Biochemist: How does a binder cover greasy helical side chains while also accommodating the arginines and lysines beside them? That is the problem at this site on a histidine phosphatase family protein from Enterobacterales.

The target is: MKIILIRHGKPNVNITKKLSSDEMVLWIDNYDKSEVSENPPSYLSTNISIGKSFVIASSLPRTLTSLKMMGIKPDITDPIFSEAQLPAFNHSWLRLSPMVYVFLFRILWFLGFSKNVESYYSATLRSKLAATRLVSFAQKAPSVSLMGHGIMNRMIGSRLERKGFRKTKTLGKSYWGLTIYEKD

The starting 65-residue minibinder is: SKDEKRQRKKAKAAIPFLKVLKKILKKLVDAIGDSGDKTLKKAKKLLKFLIFIVEYLIDMFYDLL

Modelled complex:
Amino acid sequence: MKIILIRHGKPNVNITKKLSSDEMVLWIDNYDKSEVSENPPSYLSTNISIGKSFVIASSLPRTLTSLKMMGIKPDITDPIFSEAQLPAFNHSWLRLSPMVYVFLFRILWFLGFSKNVESYYSATLRSKLAATRLVSFAQKAPSVSLMGHGIMNRMIGSRLERKGFRKTKTLGKSYWGLTIYEKD
Amino acid sequence: SKDEKRQRKKAKAAIPFLKVLKKILKKLVDAIGDSGDKTLKKAKKLLKFLIFIVEYLIDMFYDLL
């Protein structure tokens, strides 16, 4: 069985302009609506087997438009593969870049401060269900590819390893990064 | 922009530090191995969680470059 986890490309958002905490709430919403318009790296173009695999995407615009930039239509989309939501915390007297806010809010989220979004614990449970679903497709197809997200793909990959998959290949370090999991 | 350059500089400085931290945490996990000791099992679980966080932070800083 072969499962390929791919992180979406770089979304069209500004990550450096300093914002108030109220403006950061709007920025998070805009990020979730954002699209990818950059071309994929050559290792995705020269590894043409992605287009021949059973292709799954999360339901978010950045995964769907990433596949569009690859010239690929997903066979299915499913919100179970969506990224772990980022909580927002109102501490309004400082103006920080979105990158700094994401860093701070994600640290708090790892520590258990989820506010009104899915907790770290709940996201790990969802990753178990997502991994089970990928394995069910991998029993029916020669290979399965998921265009997904950084945290959720990493959590899914950990669950696949517990199911006896081994990591056989990793390409890229950031956006468009891919990892191949195989089980005999 | 000036803000973009400053944030890239911070990311470039942070990534090597986080990679060293990840390496140390992995060595600690390997040193514990498959111990039957209850305290060492809990420590191994915490170290694996910290490794997951550190790997995510490395990825996030690479996104700035």

Structural biologist: Every structure and effect here comes from computational prediction rather than measurement.

Biochemist: In the model, does asparagine in place of Leu64, on the binder's second helix, tighten or loosen the complex?

Structural biologist: Neither; the modelled complex is about as tight. Leucine lies against target Ile15 and Met99, while asparagine keeps only Met99, suggesting that a greasy side chain is dispensable here. Leu64 stays.

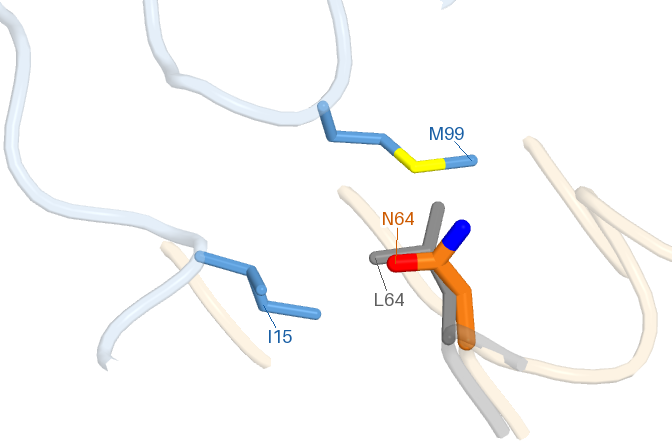
Asparagine (orange) in place of binder Leu64 (gray), with target Ile15 and Met99 in blue. These views use one predicted model apiece and draw its polar contacts as dashes; the text follows the consensus of the predictions, so the two can differ.

Biochemist: Tell me whether glutamine in place of Phe52, on the same helix, leaves binding better or worse.

Structural biologist: Worse, by prediction. The ring nestles against target Phe110, Arg154 and Met155. With glutamine the binder cannot be placed reliably, so lost hydrophobic packing is only an inference. Phe52 stays.

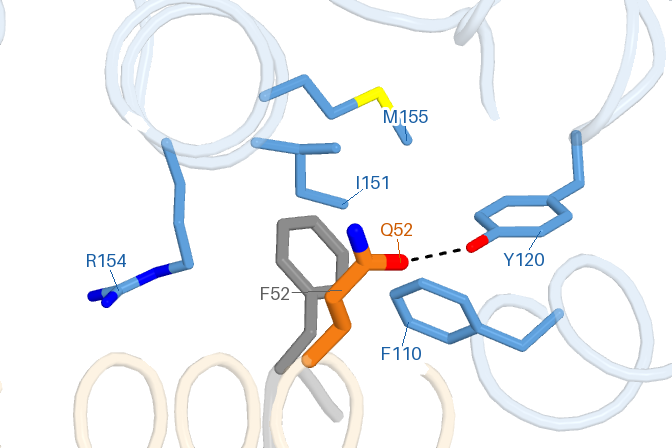
Glutamine in place of binder Phe52, with target Phe110, Arg154 and Met155.

Biochemist: With serine in place of Tyr62, does the binder bind more or less avidly?

Structural biologist: Less avidly, the model suggests. This second-helix tyrosine rests against target Lys173, which serine may be too short to reach, though the variant's binding geometry is uncertain. Tyr62 remains.

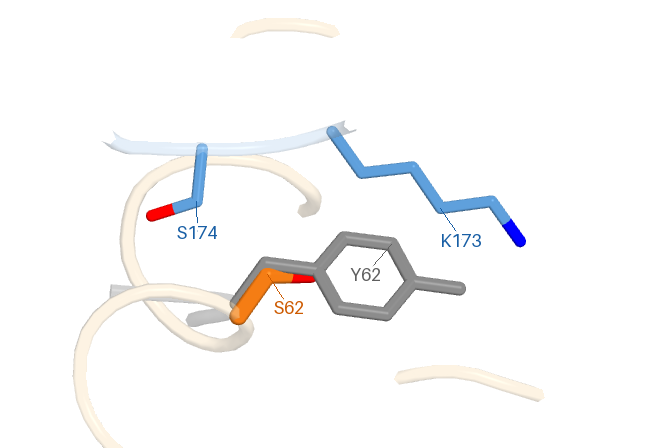
Serine in place of binder Tyr62, with target Lys173 and Ser174.

Biochemist: With glutamate in place of Asp3, on the first helix, does the binder still hold on as well?

Structural biologist: Yes, and it is predicted to hold even better. Aspartate grazes target Thr16; the longer glutamate also brushes target Lys18. Charge attraction may help, but such faint contacts explain little. Glu3 is carried forward.

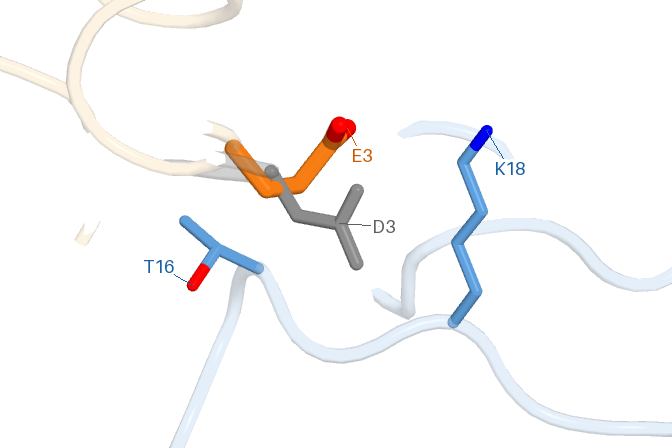
Glutamate in place of binder Asp3, with target Thr16 and Lys18.

Biochemist: Compare leucine in place of Tyr56 with the best design so far: which binds more tightly?

Structural biologist: Neither; they look equivalent in the model. From the second helix, tyrosine meets target Arg106, Phe110 and Ile151, whereas leucine meets Phe103 and Arg106. Nearby contacts rearrange too, and gains may offset losses. Leucine is not adopted.

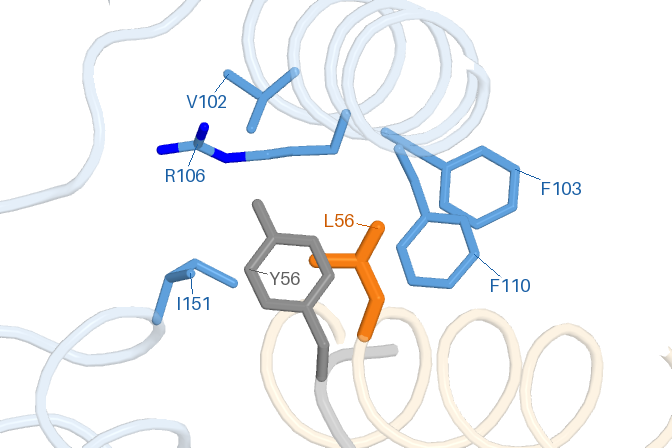
Leucine in place of binder Tyr56, with target Phe103, Arg106, Phe110 and Ile151.

Biochemist: How would asparagine in place of Asp59, on the binder's second helix, change the interaction?

Structural biologist: It is predicted to weaken it. Aspartate forms a salt bridge with target Arg154; the similarly sized but neutral amide only skims that residue and target Lys173. The charge seems to matter, and Asp59 stays.

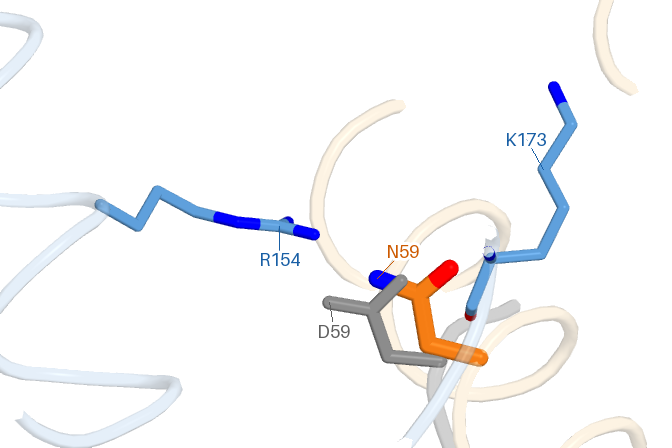
Asparagine in place of binder Asp59, with target Arg154 and Lys173.

Biochemist: Does isoleucine in place of binder Tyr56 tighten or loosen the modelled complex?

Structural biologist: It tightens the modelled complex. Isoleucine keeps target Phe110 and Ile151 and gives up Arg106. Since leucine brings no gain, the beta-branched shape probably counts beyond greasiness alone. Ile56 joins the best design so far.

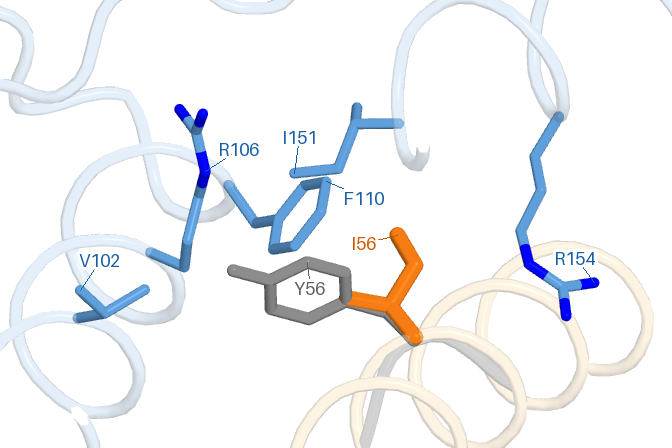
Isoleucine in place of binder Tyr56, with target Arg106, Phe110 and Ile151.

Biochemist: Is binding better or worse with tyrosine in place of Arg6, on the binder's first helix?

Structural biologist: Far worse, as computed. Arginine sits near the like-charged target Lys18, and tyrosine removes that pairing but finds no lasting partner. Binder Gln7 also loses its hydrogen bond to the target's Thr16 backbone, and binder Leu64 leaves target Ile15. Those losses may contribute without clearly explaining so large a drop. Arg6 stays.

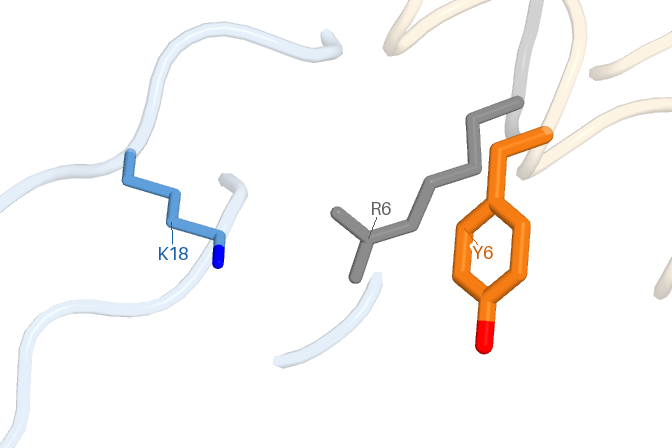
Tyrosine in place of binder Arg6, with target Lys18.

Biochemist: With phenylalanine in place of Leu57, on the second helix, does the binder bind more or less avidly?

Structural biologist: More avidly, by prediction. Leucine touches target Phe103, while the larger ring also reaches Ile107, plausibly covering more of the hydrophobic surface. Binder Met60 picks up target Arg106 as well. Phe57 is kept.

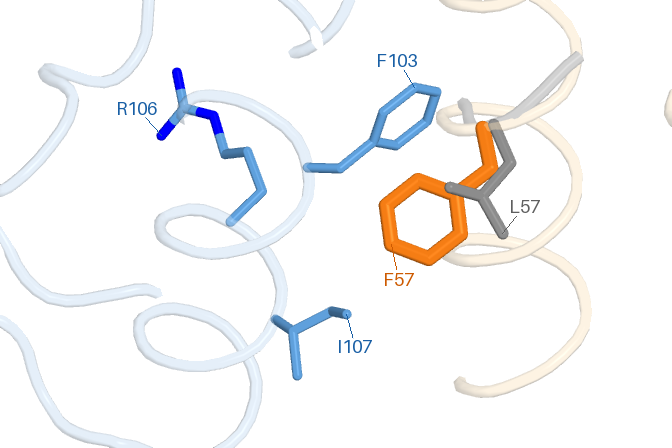
Phenylalanine in place of binder Leu57, with target Phe103, Arg106 and Ile107.

Biochemist: Does a binder with tryptophan in place of Asp59 hold on as well as before?

Structural biologist: No, its predicted hold is far weaker. Tryptophan lies against target Arg7, Gly150 and Arg154, but the salt bridge to Arg154 is gone. Added bulk apparently cannot replace the charge, so Asp59 remains.

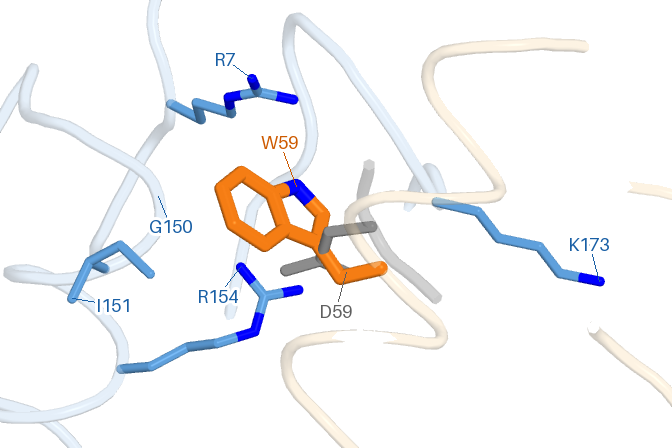
Tryptophan in place of binder Asp59, with target Arg7, Gly150 and Arg154.

Biochemist: Which binds more tightly, the best design so far or one with tyrosine in place of Leu64?

Structural biologist: Neither; computed binding is about equal. Both side chains touch target Ile15 and Met99, and tyrosine adds hydrogen bonds to their backbones. Perhaps those merely repay the cost of displacing water. Leu64 is retained.

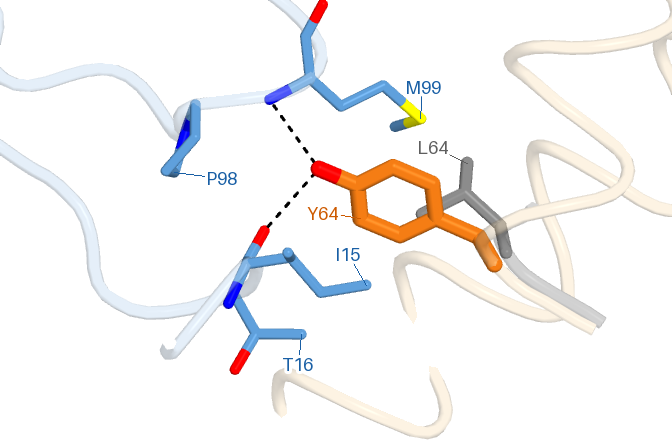
Tyrosine in place of binder Leu64, with target Ile15 and Met99.

Biochemist: How would glutamine in place of binder Ile56 change the interaction?

Structural biologist: It would weaken it greatly, according to the model. Isoleucine's contact with target Ile151 gives way to contacts with Phe103 and Arg106, and the binder shifts on the target. A polar amide probably suits this greasy spot poorly. Ile56 stays.

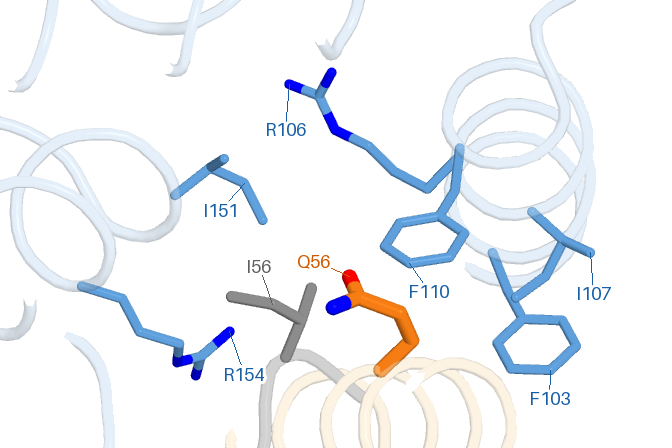
Glutamine in place of binder Ile56, with target Phe103, Arg106 and Ile151.

Biochemist: Does isoleucine in place of binder Phe52 tighten or loosen the complex?

Structural biologist: It loosens the modelled complex sharply. The ring now spans target Phe110, Tyr120, Ile151, Arg154 and Met155, whereas isoleucine just grazes Ser158. Alongside the glutamine result, this suggests a need for a broad aromatic face. Phe52 remains.

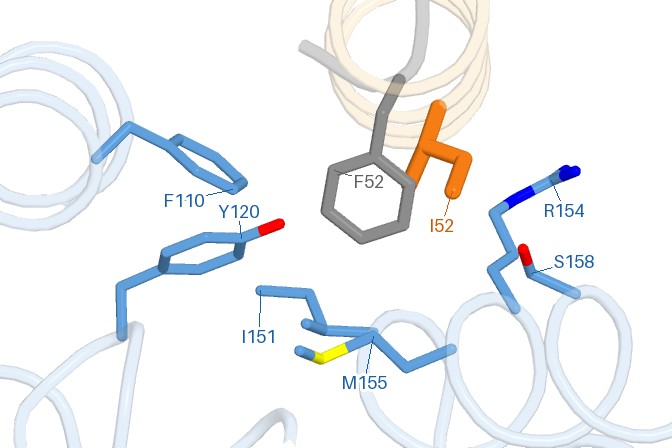
Isoleucine in place of binder Phe52, with target Phe110, Tyr120, Met155 and Ser158.

Biochemist: Tell me whether aspartate in place of Glu4, on the binder's first helix, leaves binding better or worse.

Structural biologist: Neither; predicted binding is about equal. Both acids rest against target Thr16, and the shorter one adds a hydrogen bond there without evident benefit. Glu4 stays.

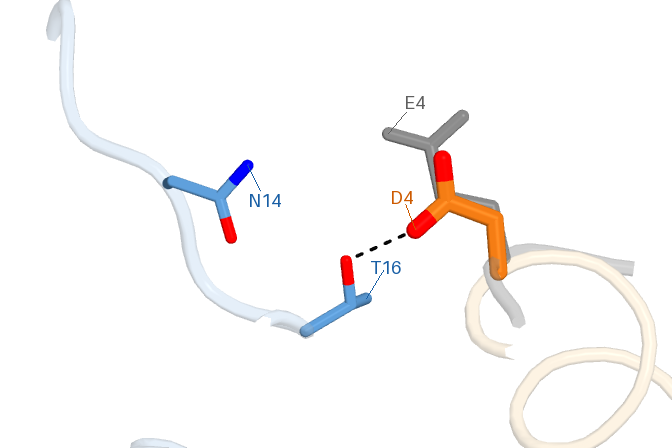
Aspartate in place of binder Glu4, with target Asn14 and Thr16.

Biochemist: With tryptophan in place of Asp63, does the binder bind more or less avidly?

Structural biologist: Far less avidly, in the prediction. This second-helix aspartate forms a salt bridge with target Arg7, hydrogen-bonds to Ser174 and leans on Tyr175. A bulky neutral ring presumably disrupts that network, though no dependable arrangement emerges for the variant. Asp63 is retained.

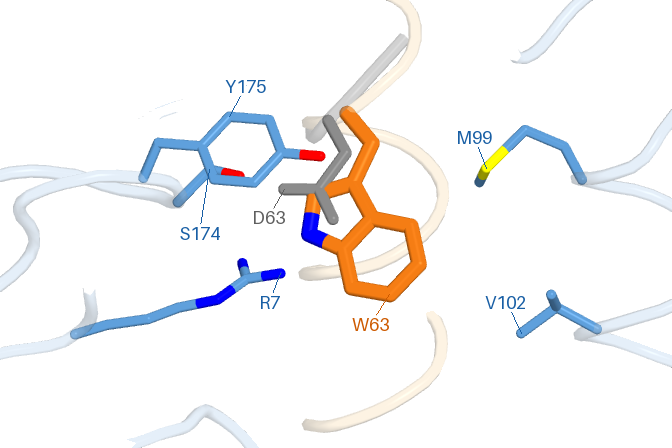
Tryptophan in place of binder Asp63, with target Arg7, Ser174 and Tyr175.

Biochemist: With phenylalanine in place of Lys10, on the first helix, does the binder still hold on as well?

Structural biologist: Yes, and even better, as modelled. Neither side chain touches the target consistently. Target Arg106 trades binder Met60 for Phe57, but the contacts offer no clear explanation. Phe10 is carried forward.

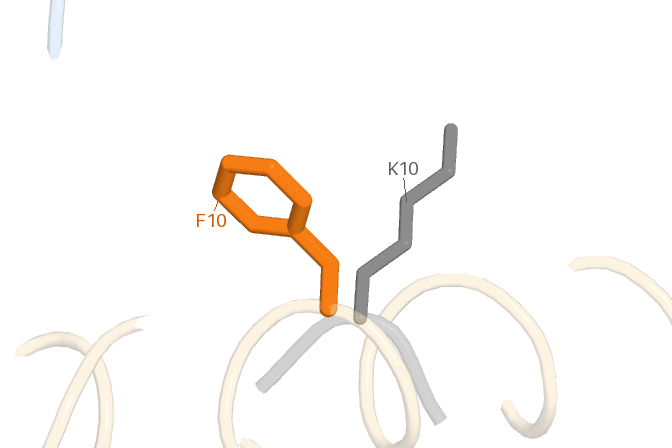
Phenylalanine in place of binder Lys10, with no target residue near enough to draw.

Biochemist: Compare lysine in place of Phe49 with the best design so far: which binds more tightly?

Structural biologist: Neither; the predictions look equivalent. This second-helix ring touches target Phe110 and Tyr120. Lysine keeps Tyr120, perhaps through its hydrocarbon stem, while binder Ile56 gains target Arg154, which may compensate. Phe49 stays.

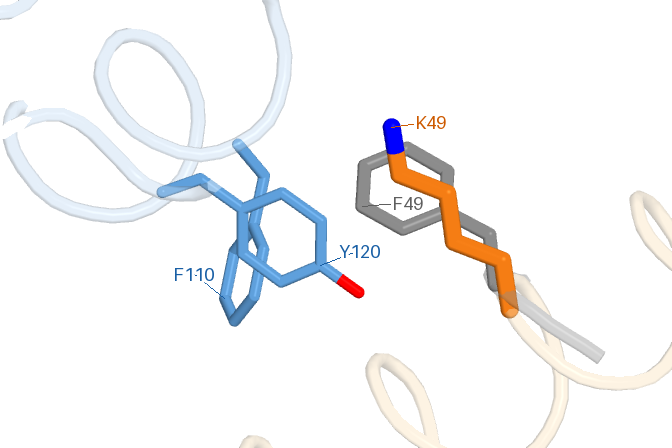
Lysine in place of binder Phe49, with target Phe110 and Tyr120.

Biochemist: Which design is best overall?

Structural biologist: The one combining Glu3, Phe10, Ile56 and Phe57. It is predicted to bind far better than the start, with a confidently modelled interface.

Its sequence is: SKEEKRQRKFAKAAIPFLKVLKKILKKLVDAIGDSGDKTLKKAKKLLKFLIFIVEIFIDMFYDLL

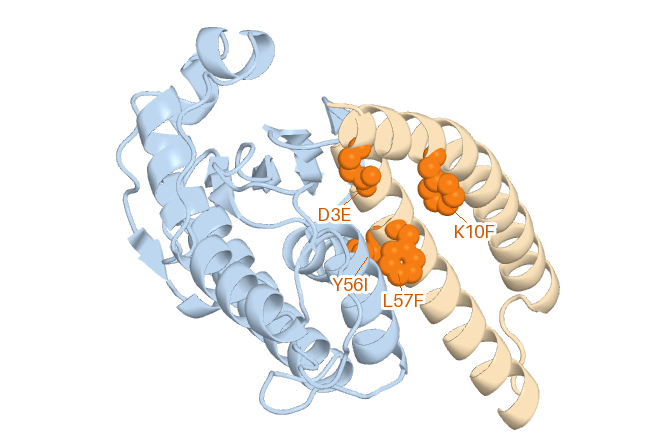
The final complex, with the target pale blue, the binder pale orange and side chains that differ from the start as orange spheres.

Biochemist: So what does this target want from a binder?

Structural biologist: The predictions favor a second helix that pairs shaped hydrophobic side chains with acids. That means an aromatic ring at binder position 52 against target Phe110 and Met155, isoleucine at 56 against target Phe110 and Ile151, and phenylalanine at 57 over target Phe103 and Ile107. Binder Asp59 and Asp63 meet target Arg154 and Arg7, respectively, and binder Tyr62 rests on target Lys173.

On the binder's first helix, they favor Glu3, Arg6 and Phe10, for less clear reasons. Binder positions 4, 49 and 64 tolerate the changes tried, and extra hydrogen bonds at 4 and 64 bring no predicted gain. The predictions argue against neutralizing either interface aspartate, removing the rings at 52 or 62, or putting a polar amide at 56.